Researcher: The target is a DUF6894 family protein from an unclassified Devosia: MPRFFFDIHDSDGLFRDDAGLELENMDVAVGMARRTLSDMVRDAFRDSQTTELSVQIRDGSQGPVVLTVKLETRDEAEDQSR

The starting design is an antibody Fv: VH: QVQLQQPGAEVVKPGASVRLSCKASGYTYSMLYINWVKQRPGQGLEWIGNILPKYGVTNHNEKFKSKATLTADTSSSTAYMQLSSLTSDDSAVYYCARSEFYRPYFDYWGQGTTLTVSS VL: DVQMTQSPASLSVSVGETVTITCRASENIKDDLAWYQQKQGKSPQLLVYAASKLAAGVPSRFSGSGSGTQYSLKINSLQSEDFGSYYCQHYLSYPYTFGSGTKLEIK

Predicted complex (target, then binder):
């Protein structure tokens, strides 16, 4: 089975996955990355400093697949002063 | 509050098998490992292996691969470790401990099950 | 397998003293190192992860440091609740392994 590595990028920086997991295919790996991001986003909504989260999936042979969540609060009234 | 609940003690005969349980509660995250750790009396800690219950993925310390079988029942939020062909060397406290999928340090630990292998 | 060499094996110290416990890995573990505290008769509890980051609720008198193969846990101004055993653990790759432990006793 192919081995997939899950690198995490959050407000604390990059967590590189050196262990990896043997998974049937990339679709399974993407599902795992989405669940991981869901867990991370729940915590991020409690932490006003986190603005971007990503999971990068590497399988060693093709370009990486990256899933990104961006957390943004916009105050359109304040932007009118520009 | 995160809790990992383990039975306090088990007494078994040499040559038998035992199944130790670890019931998780108090969190809604889905991408978590349950790790198993052995501690013999007055001695240090040995990592046995882990399971990612959502996917049934297991990893073992090679030393324990033939001794320990790791399973999980997601409907009851319970992880299991079956220890086979028990000997006195298997008498120890066995902890379960939680780690996040990408942060594999152990953030919460069960209270431990004391296993006594005795004739 | 990565081997963790922890020292000292034990310390007798008084409340208010500062202690340092060291841990050496047999290869570069890239700051994938945790410290656990185990009080007598209790399960381990996480103190430090990523070599230097304090777990939630851990007092600031604890600090972790180091890189590569050499890591330390420092406890400033020891309190009575700090006595017990301390373990380092790497989580770079399988199998995860622990140091042999340091028992911290009241003098």
């Amino acid at each position: 089975m192919p081995r997939f590595f899950f690198d995490i990028h959050d407000s604390d920086g990059l967590f590189r996955d050196d262990a990896g997991l043997e998974l049937e295919n990339m679709d399974v790996a993407v599902g795992m990355a989405r669940r991981t991001l869901s867990d991370m986003v729940r915590d991020a909504f409690r932490d006003s400093q986190t603005t971007e989260l990503s999971v990068q999936i590497r399988d060693g042979s093709q370009g990486p697949v990256v899933l990104t969540v961006k957390l943004e609060t916009r105050d359109e009234a304040e932007d009118q002063s520009r | 509050q995160v809790q990992l609940q383990q039975p306090g003690a088990e007494v078994v005969k040499p040559g038998a098998s035992v199944r130790l349980s670890c019931k998780a509660s108090g969190y809604t995250y889905s991408m978590l490992y349950i790790n198993w750790v052995k501690q013999r009396p007055g001695q240090g800690l040995e990592w046995i292996g882990n399971i990612l219950p959502k996917y049934g993925v297991t990893n073992h310390n090679e030393k324990f691969k033939s001794k320990a079988t790791l399973t999980a029942d997601t409907s009851s939020s319970t992880a299991y470790m079956q220890l086979s062909s028990l000997t006195s060397d298997d008498s120890a406290v066995y902890y379960c401990a939680r780690s996040e999928f990408y942060r594999p340090y152990f953030d919460y630990w069960g209270q431990g099950t004391t296993l006594t292998v005795s004739s | 397998d990565v081997q963790m060499t922890q020292s000292p094996a034990s310390l007798s110290v008084s409340v208010g003293e500062t202690v340092t416990i060291t841990c050496r890995a047999s290869e570069n573990i890239k700051d994938d190192l945790a410290w656990y505290q185990q009080k007598q008769g209790k399960s381990p509890q996480l103190l430090v992860y990523a070599a230097s980051k304090l777990a939630a609720g851990v007092p600031s008198r604890f600090s972790g440091s180091g890189s590569g193969t050499q890591y330390s846990l420092k406890i400033n101004s020891l309190q009575s609740e700090d006595f017990g055993s301390y373990y380092c653990q790497h989580y770079l790759s399988y199998p995860y392994t622990f140091g042999s432990g340091t028992k911290l006793e009241i003098k």

How does it sit?

Modeller: With each chain numbered sequentially, heavy Met31, Tyr55, Phe101 and Tyr102 cover a largely hydrophobic surface formed by the target's helix and neighbouring strands and loops. Heavy Arg103 forms a salt bridge with target Asp10, and light Lys30 with target Asp18. All structures and binding effects here come from computation, not measurement.

Researcher: The first step is heavy Tyr33→His + Leu52→Val + Phe101→Ile. The tyrosine grazes target Leu21, the leucine grazes Met32, and the phenylalanine rests against both and Phe6. How does binding change?

Modeller: Predicted binding erodes sharply, and no reliable pose emerges. Losing the phenylalanine ring may matter, but the three mutations cannot be separated.

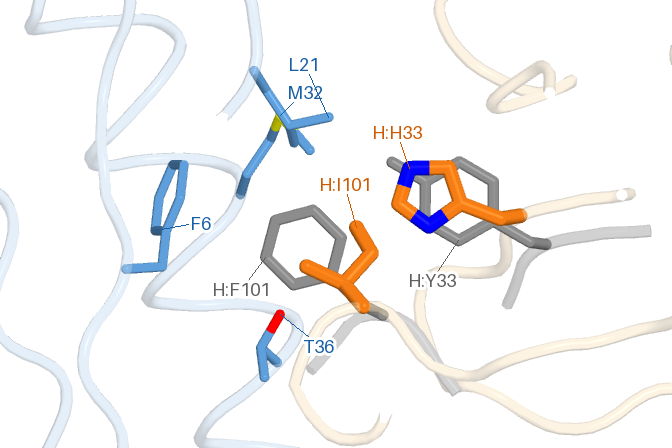
Heavy Phe101→Ile + Tyr33→His near target Phe6, Leu21 and Met32, with old side chains gray, new ones orange and target residues blue. The close-ups each come from a single predicted structure, whose polar contacts are dashed; some don't hold up in repeat predictions, and the text doesn't count them.

Researcher: What happens with heavy Met31→Glu + heavy Tyr33→Ser + light Leu92→Gln? The methionine lies against target Met32 and Arg35, its backbone bonding to Asp39; the others touch target Leu21 and Asp18.

Modeller: Binding likely drops steeply, with no dependable pose. A carboxylate may be poorly suited to a site between target Met32 and acidic Asp39.

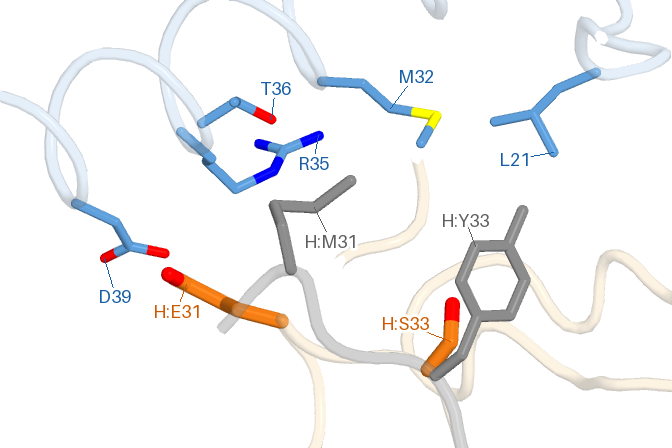
Heavy Met31→Glu + Tyr33→Ser beside target Leu21, Met32, Arg35 and Asp39.

Researcher: Is heavy Phe101→Thr alone, replacing the ring against target Phe6, Leu21 and Met32, likely to make the binder stickier?

Modeller: No, likely far less sticky, and its placement becomes uncertain. Threonine is probably too small and polar for that hydrophobic patch.

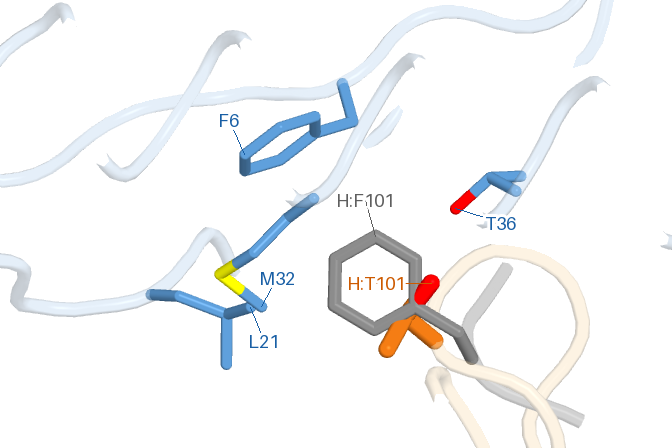
Heavy Phe101→Thr among target Phe6, Leu21, Met32 and Thr36.

Researcher: How does heavy Phe101→Arg, at the same patch, change binding?

Modeller: It greatly weakens predicted binding, leaving no trustworthy pose. Arginine has length, but presumably pays heavily for putting charge among nonpolar groups.

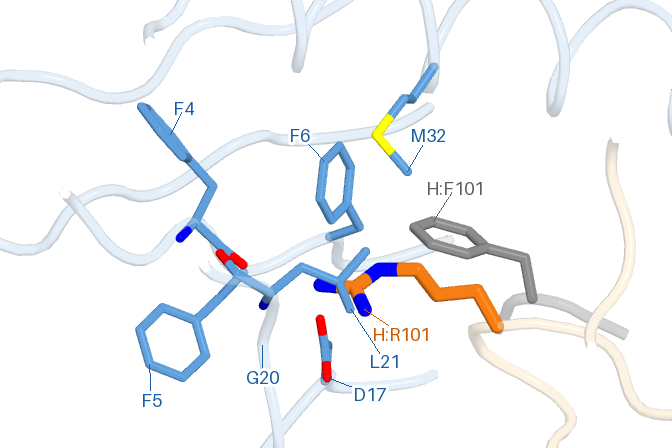
Heavy Phe101→Arg overlaid on the earlier pose, near target Phe6, Leu21 and Met32.

Researcher: What about heavy Tyr55→Asn + heavy Phe101→Arg + light Leu92→Asp? The tyrosine covers target Val28, Met32 and Arg35, hydrogen-bonding to the last; the leucine meets target Asp18.

Modeller: Binding likely falls a long way, and the pose is unresolved. The arginine does that alone, so the other mutations cannot be judged.

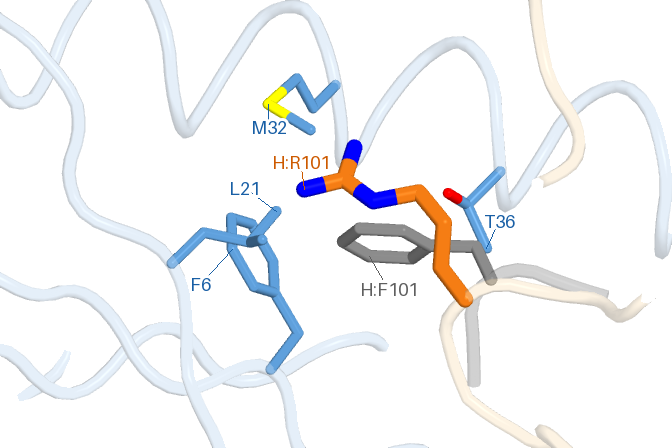
Heavy Phe101→Arg laid onto the earlier pose, with target Phe6, Leu21, Met32 and Thr36.

Researcher: Is heavy Tyr29→Ser + heavy Tyr33→Met + light Leu92→Lys stickier? Heavy Tyr29 contacts target Asp39 and Arg42 and hydrogen-bonds to Asp43; the others touch target Leu21 and Asp18.

Modeller: No, likely about unchanged, so the start remains the working design. Serine only brushes target Asp39, and methionine makes no lasting contact. The lysine forms a salt bridge with target Asp18 while light Lys30 loses its own, perhaps an even trade.

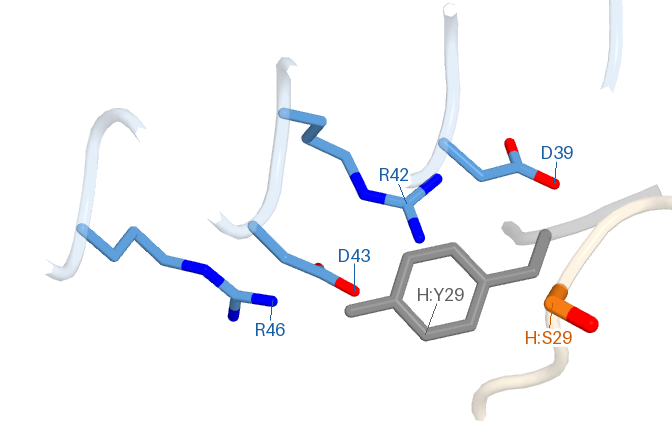
Heavy Tyr29→Ser near target Asp39, Arg42 and Asp43.

Researcher: What does heavy Phe101→Trp + Tyr102→Leu + Arg103→Phe do? Besides the phenylalanine's patch, this involves the tyrosine's packing against target Ile8, Phe15, Thr36 and Met40, and the arginine's bridge to Asp10.

Modeller: It severely erodes modelled binding, with no clear pose. Crowding, lost packing and the missing charge could each contribute.

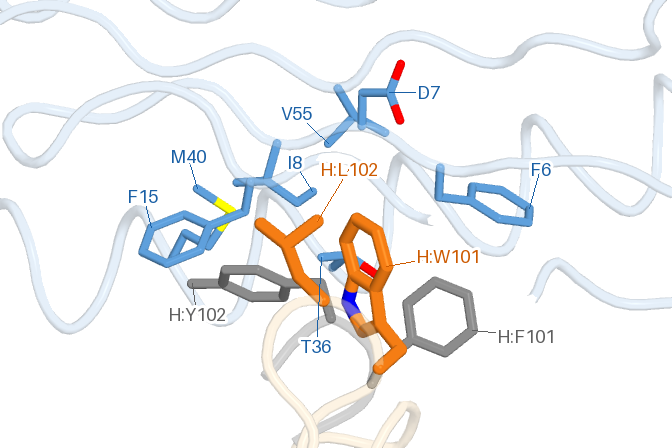
Heavy Phe101→Trp + Tyr102→Leu overlaid on the earlier pose, near target Phe6, Ile8, Phe15 and Met40.

Researcher: What happens with heavy Tyr55→Leu, replacing the ring on target Val28, Met32 and Arg35?

Modeller: Binding likely goes down, and the new contacts are uncertain. Hydrophobicity alone seems insufficient: leucine has neither the flat face nor the hydroxyl to offer target Arg35.

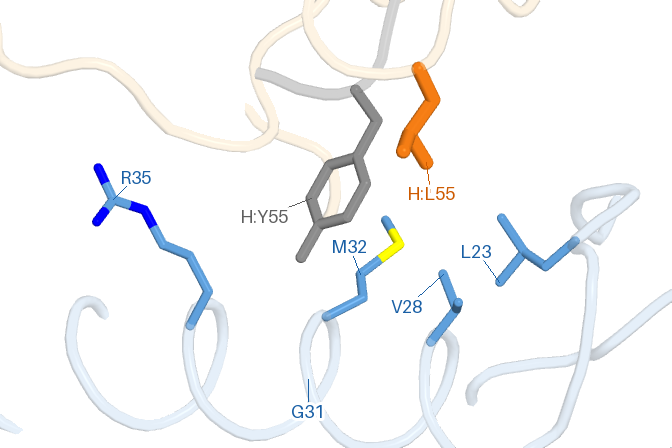
Heavy Tyr55→Leu beside target Val28, Met32 and Arg35.

Researcher: Is heavy Ser30→Asn + Tyr102→Met + Arg103→Leu stickier? The serine skims target Arg35 and Asp39, the tyrosine sits by Ile8 and Met40, and the arginine pairs with Asp10.

Modeller: No, likely much less sticky, without a reliable pose. Depriving target Asp10 of its positive partner is one plausible cause.

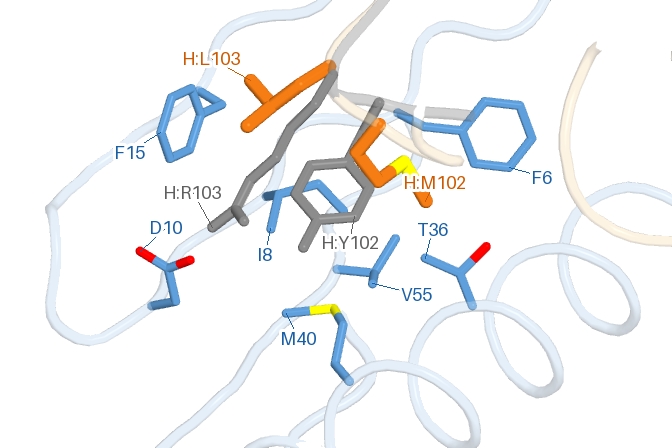
Heavy Tyr102→Met + Arg103→Leu laid onto the earlier pose, near target Ile8, Asp10 and Met40.

Researcher: How does heavy Tyr33→Phe + Tyr55→Met + Arg103→Ser affect binding? The originals respectively graze target Leu21, cover the helix around Met32, and bridge to Asp10.

Modeller: Predicted binding suffers badly, and no pose is dependable. Losing polar bonds to both target Arg35 and Asp10 may explain it.

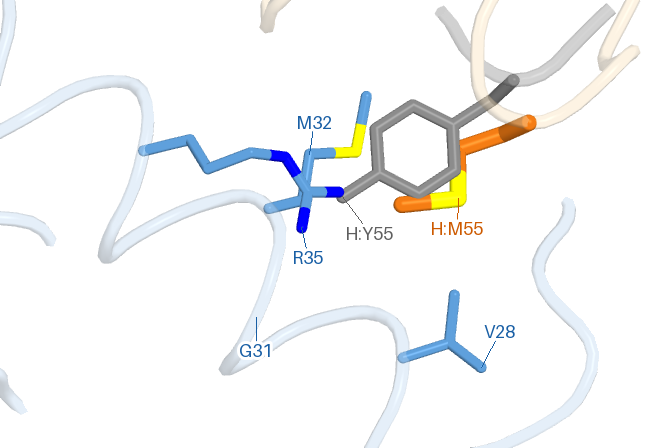
Heavy Tyr55→Met near target Val28, Met32 and Arg35.

Researcher: Light Asp32 has no stable contact with the target. What happens with light Asp32→Tyr?

Modeller: Binding likely goes up, and this becomes the working design. The tyrosine packs against target Phe15 and hydrogen-bonds to the backbone of Arg16, apparently giving an idle position both aromatic and polar contact. Heavy Tyr102 also gains a hydrogen bond to target Asp43.

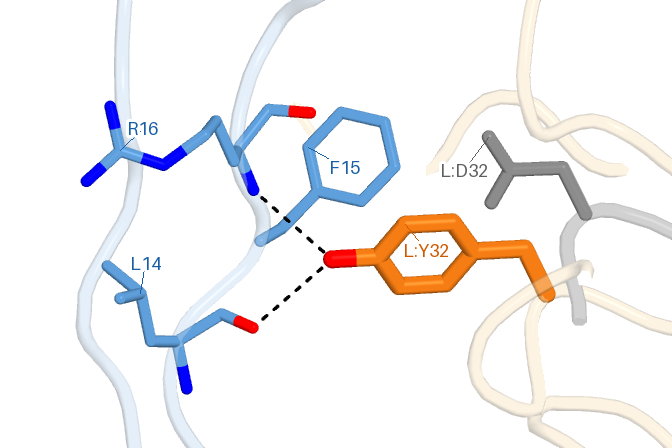
Light Asp32→Tyr beside target Leu14, Phe15 and Arg16.

Researcher: Does adding heavy Tyr102→His + light Leu92→Lys + light Ser93→Ile make it stickier? The tyrosine contacts target Ile8, Thr36, Met40 and Asp43, the leucine grazes Asp18, and the serine has no steady partner.

Modeller: Yes, likely stickier, and all three carry forward. Histidine keeps the packing but loses the bond to target Asp43. Lysine and isoleucine brush target Asp18 and Ala19, and light Tyr49 meets target Asp12. These modest changes do not clearly explain the gain.

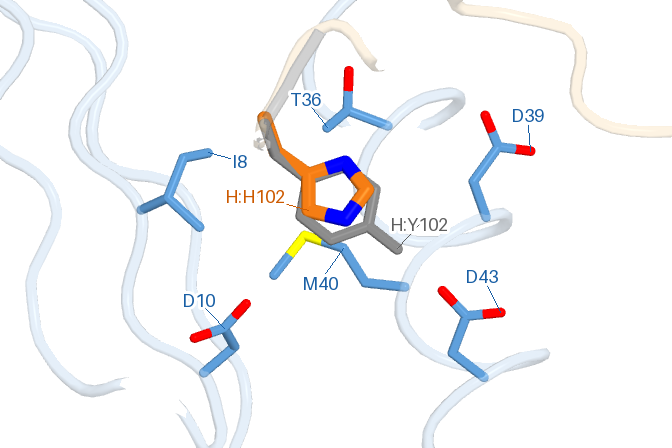
Heavy Tyr102→His among target Ile8, Thr36, Met40 and Asp43.

Researcher: How does heavy Lys54→Tyr + Asn59→Ile + Phe101→Val change binding? The lysine lies against like-charged target Arg35, the asparagine skims Leu21, and the phenylalanine covers Phe6, Leu21, Met32 and Thr36.

Modeller: It cuts predicted binding sharply. Tyrosine hydrogen-bonds to target Arg35 and isoleucine packs against Leu21, but valine reaches only Thr36. The vacated hydrophobic patch probably outweighs those additions.

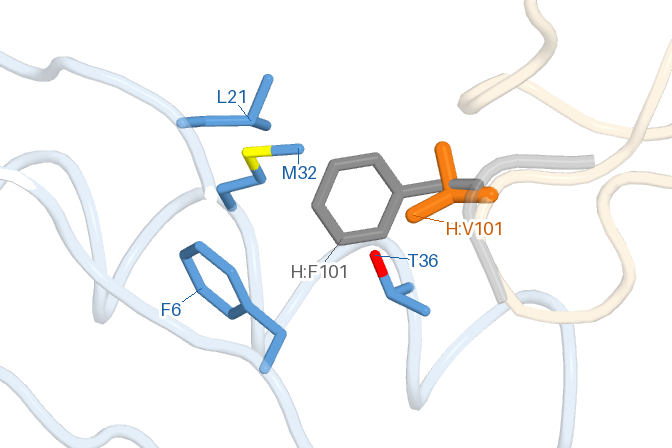
Heavy Phe101→Val with target Phe6, Leu21, Met32 and Thr36.

Researcher: What happens with heavy Tyr29→Ser + Ser30→Thr + Leu52→Ile? The tyrosine contacts target Asp39, Arg42 and Asp43, the serine's backbone bonds to Asp39, and the leucine grazes Met32.

Modeller: Binding likely rises, making this the working design. The new serine makes little contact, but threonine adds a second hydrogen bond to target Asp39, and isoleucine settles against Leu21. Heavy Arg103 gains a bond to target Ser11, and light Lys92 a salt bridge with target Asp18. Any of these could contribute.

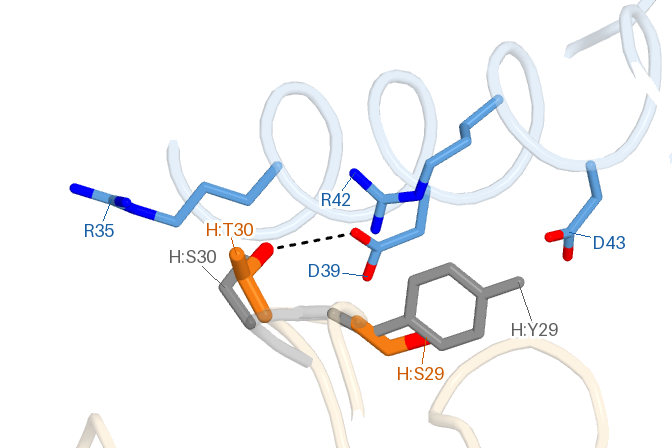
Heavy Tyr29→Ser + Ser30→Thr near target Asp39, Arg42 and Asp43.

Researcher: Is heavy Lys54→Arg + light Tyr49→Pro + light Tyr91→Trp stickier? The originals respectively lean on target Arg35, graze Asp12 and pack against Phe15.

Modeller: No, likely much the same, so it is not kept. Arginine still faces target Arg35 with a like charge, tryptophan still meets Phe15, and proline gives up only a marginal contact. Heavy Arg103 exchanges some contacts, seemingly to little net effect.

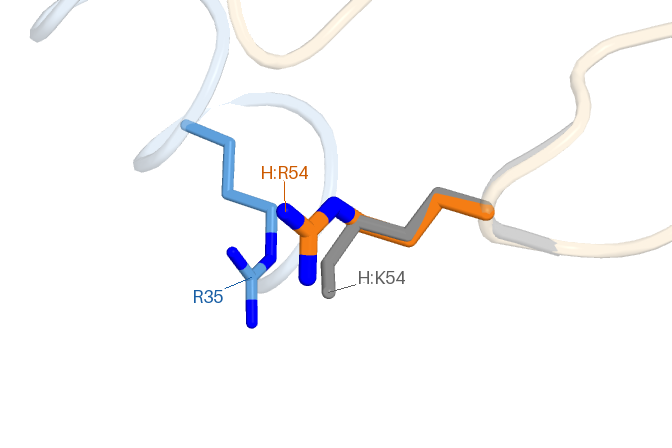
Heavy Lys54→Arg beside target Arg35.

Researcher: What does heavy Lys54→Tyr + heavy Phe101→Leu + light Tyr32→Lys do? These positions meet target Arg35, the patch around Phe6, and Phe15 and Arg16, respectively.

Modeller: It erodes predicted binding. Tyrosine bonds to target Arg35, and lysine keeps its predecessor's contacts while bridging to Asp18. However, leucine misses target Leu21 and Met32, and heavy Thr30 and Met31 lose their backbone bonds to target Asp39. Those losses probably dominate.

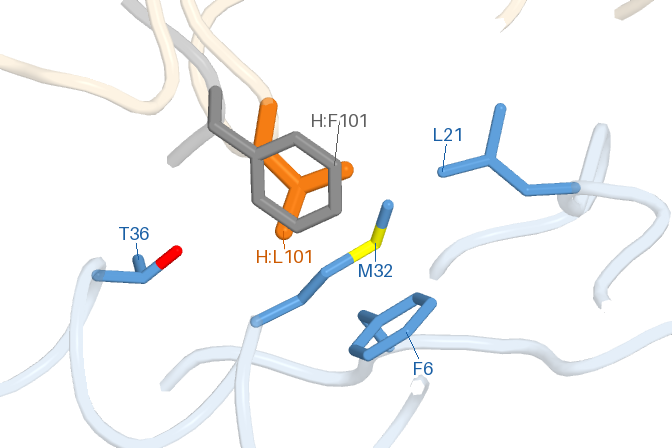
Heavy Phe101→Leu among target Phe6, Leu21, Met32 and Thr36.

Researcher: What happens with heavy Thr28→Ala + Tyr55→Met + Glu100→Ile? The threonine hydrogen-bonds to target Arg42, the tyrosine covers Val28, Met32 and Arg35, and the glutamate sits near like-charged Asp43.

Modeller: Binding likely drops a great deal. Alanine loses the bonds to target Arg42, methionine retains only Met32, and isoleucine finds no steady contact. Any relief from repulsion seems too small to compensate.

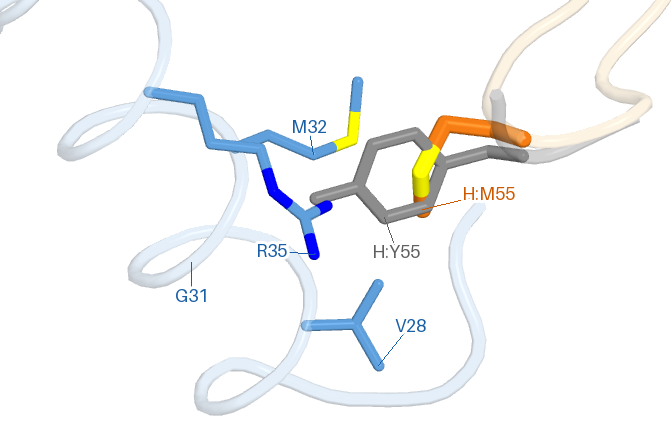
Heavy Tyr55→Met with target Val28, Gly31, Met32 and Arg35.

Researcher: Is heavy Arg103→Ser stickier? The arginine now bridges to target Asp10 and Asp12 and hydrogen-bonds to Ser11.

Modeller: No, likely far less sticky. Serine makes no lasting contact, and light Lys30 loses its bridge to target Asp18. This lone mutation suggests that the acidic loop needs a long, positive partner.

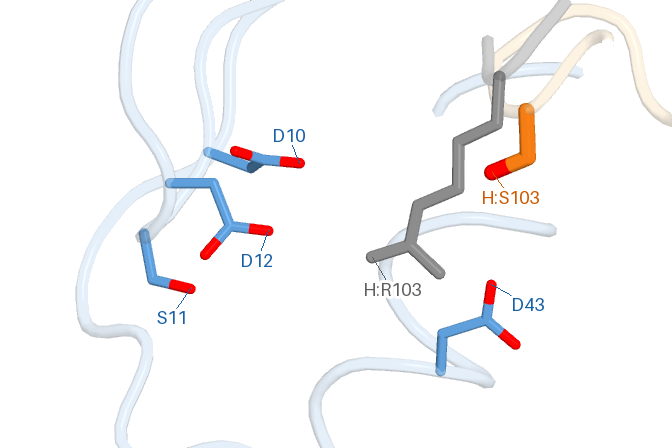
Heavy Arg103→Ser near target Asp10, Ser11 and Asp12.

Researcher: Which design is best overall?

Modeller: The one with heavy Tyr29→Ser + Ser30→Thr + Leu52→Ile + Tyr102→His and light Asp32→Tyr + Leu92→Lys + Ser93→Ile. Its interface is confidently modelled, and it is predicted to bind far better than the start: VH: QVQLQQPGAEVVKPGASVRLSCKASGYTSTMLYINWVKQRPGQGLEWIGNIIPKYGVTNHNEKFKSKATLTADTSSSTAYMQLSSLTSDDSAVYYCARSEFHRPYFDYWGQGTTLTVSS VL: DVQMTQSPASLSVSVGETVTITCRASENIKDYLAWYQQKQGKSPQLLVYAASKLAAGVPSRFSGSGSGTQYSLKINSLQSEDFGSYYCQHYKIYPYTFGSGTKLEIK

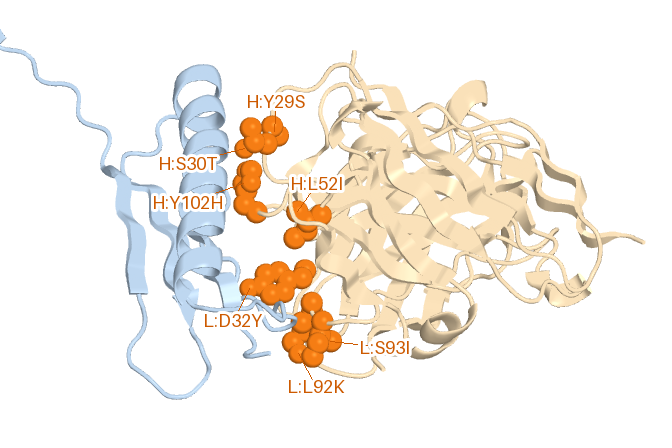
The whole final complex, with the target pale blue, the binder pale orange and side chains that differ from the start as orange spheres.

Researcher: What does this target want from a binder?

Modeller: The predictions favor phenylalanine at heavy 101 against target Phe6, Leu21 and Met32; tyrosine at heavy 55 along the target helix at Arg35; arginine at heavy 103 for target Asp10 and Asp12; and tyrosine at light 32 for target Phe15 and the Arg16 backbone. Single mutations support each.

Evidence from combined mutations is less direct. It favors methionine at heavy 31, isoleucine at heavy 52 and histidine at heavy 102 for packing, threonines at heavy 28 and 30 for hydrogen bonds to the helix, and lysine and isoleucine at light 92 and 93 beside target Asp18.

The predictions argue against shrinking or charging heavy 101, replacing the ring at heavy 55 with an aliphatic chain, removing the charge at heavy 103, or counting on new polar bonds at the rim to repay lost central packing.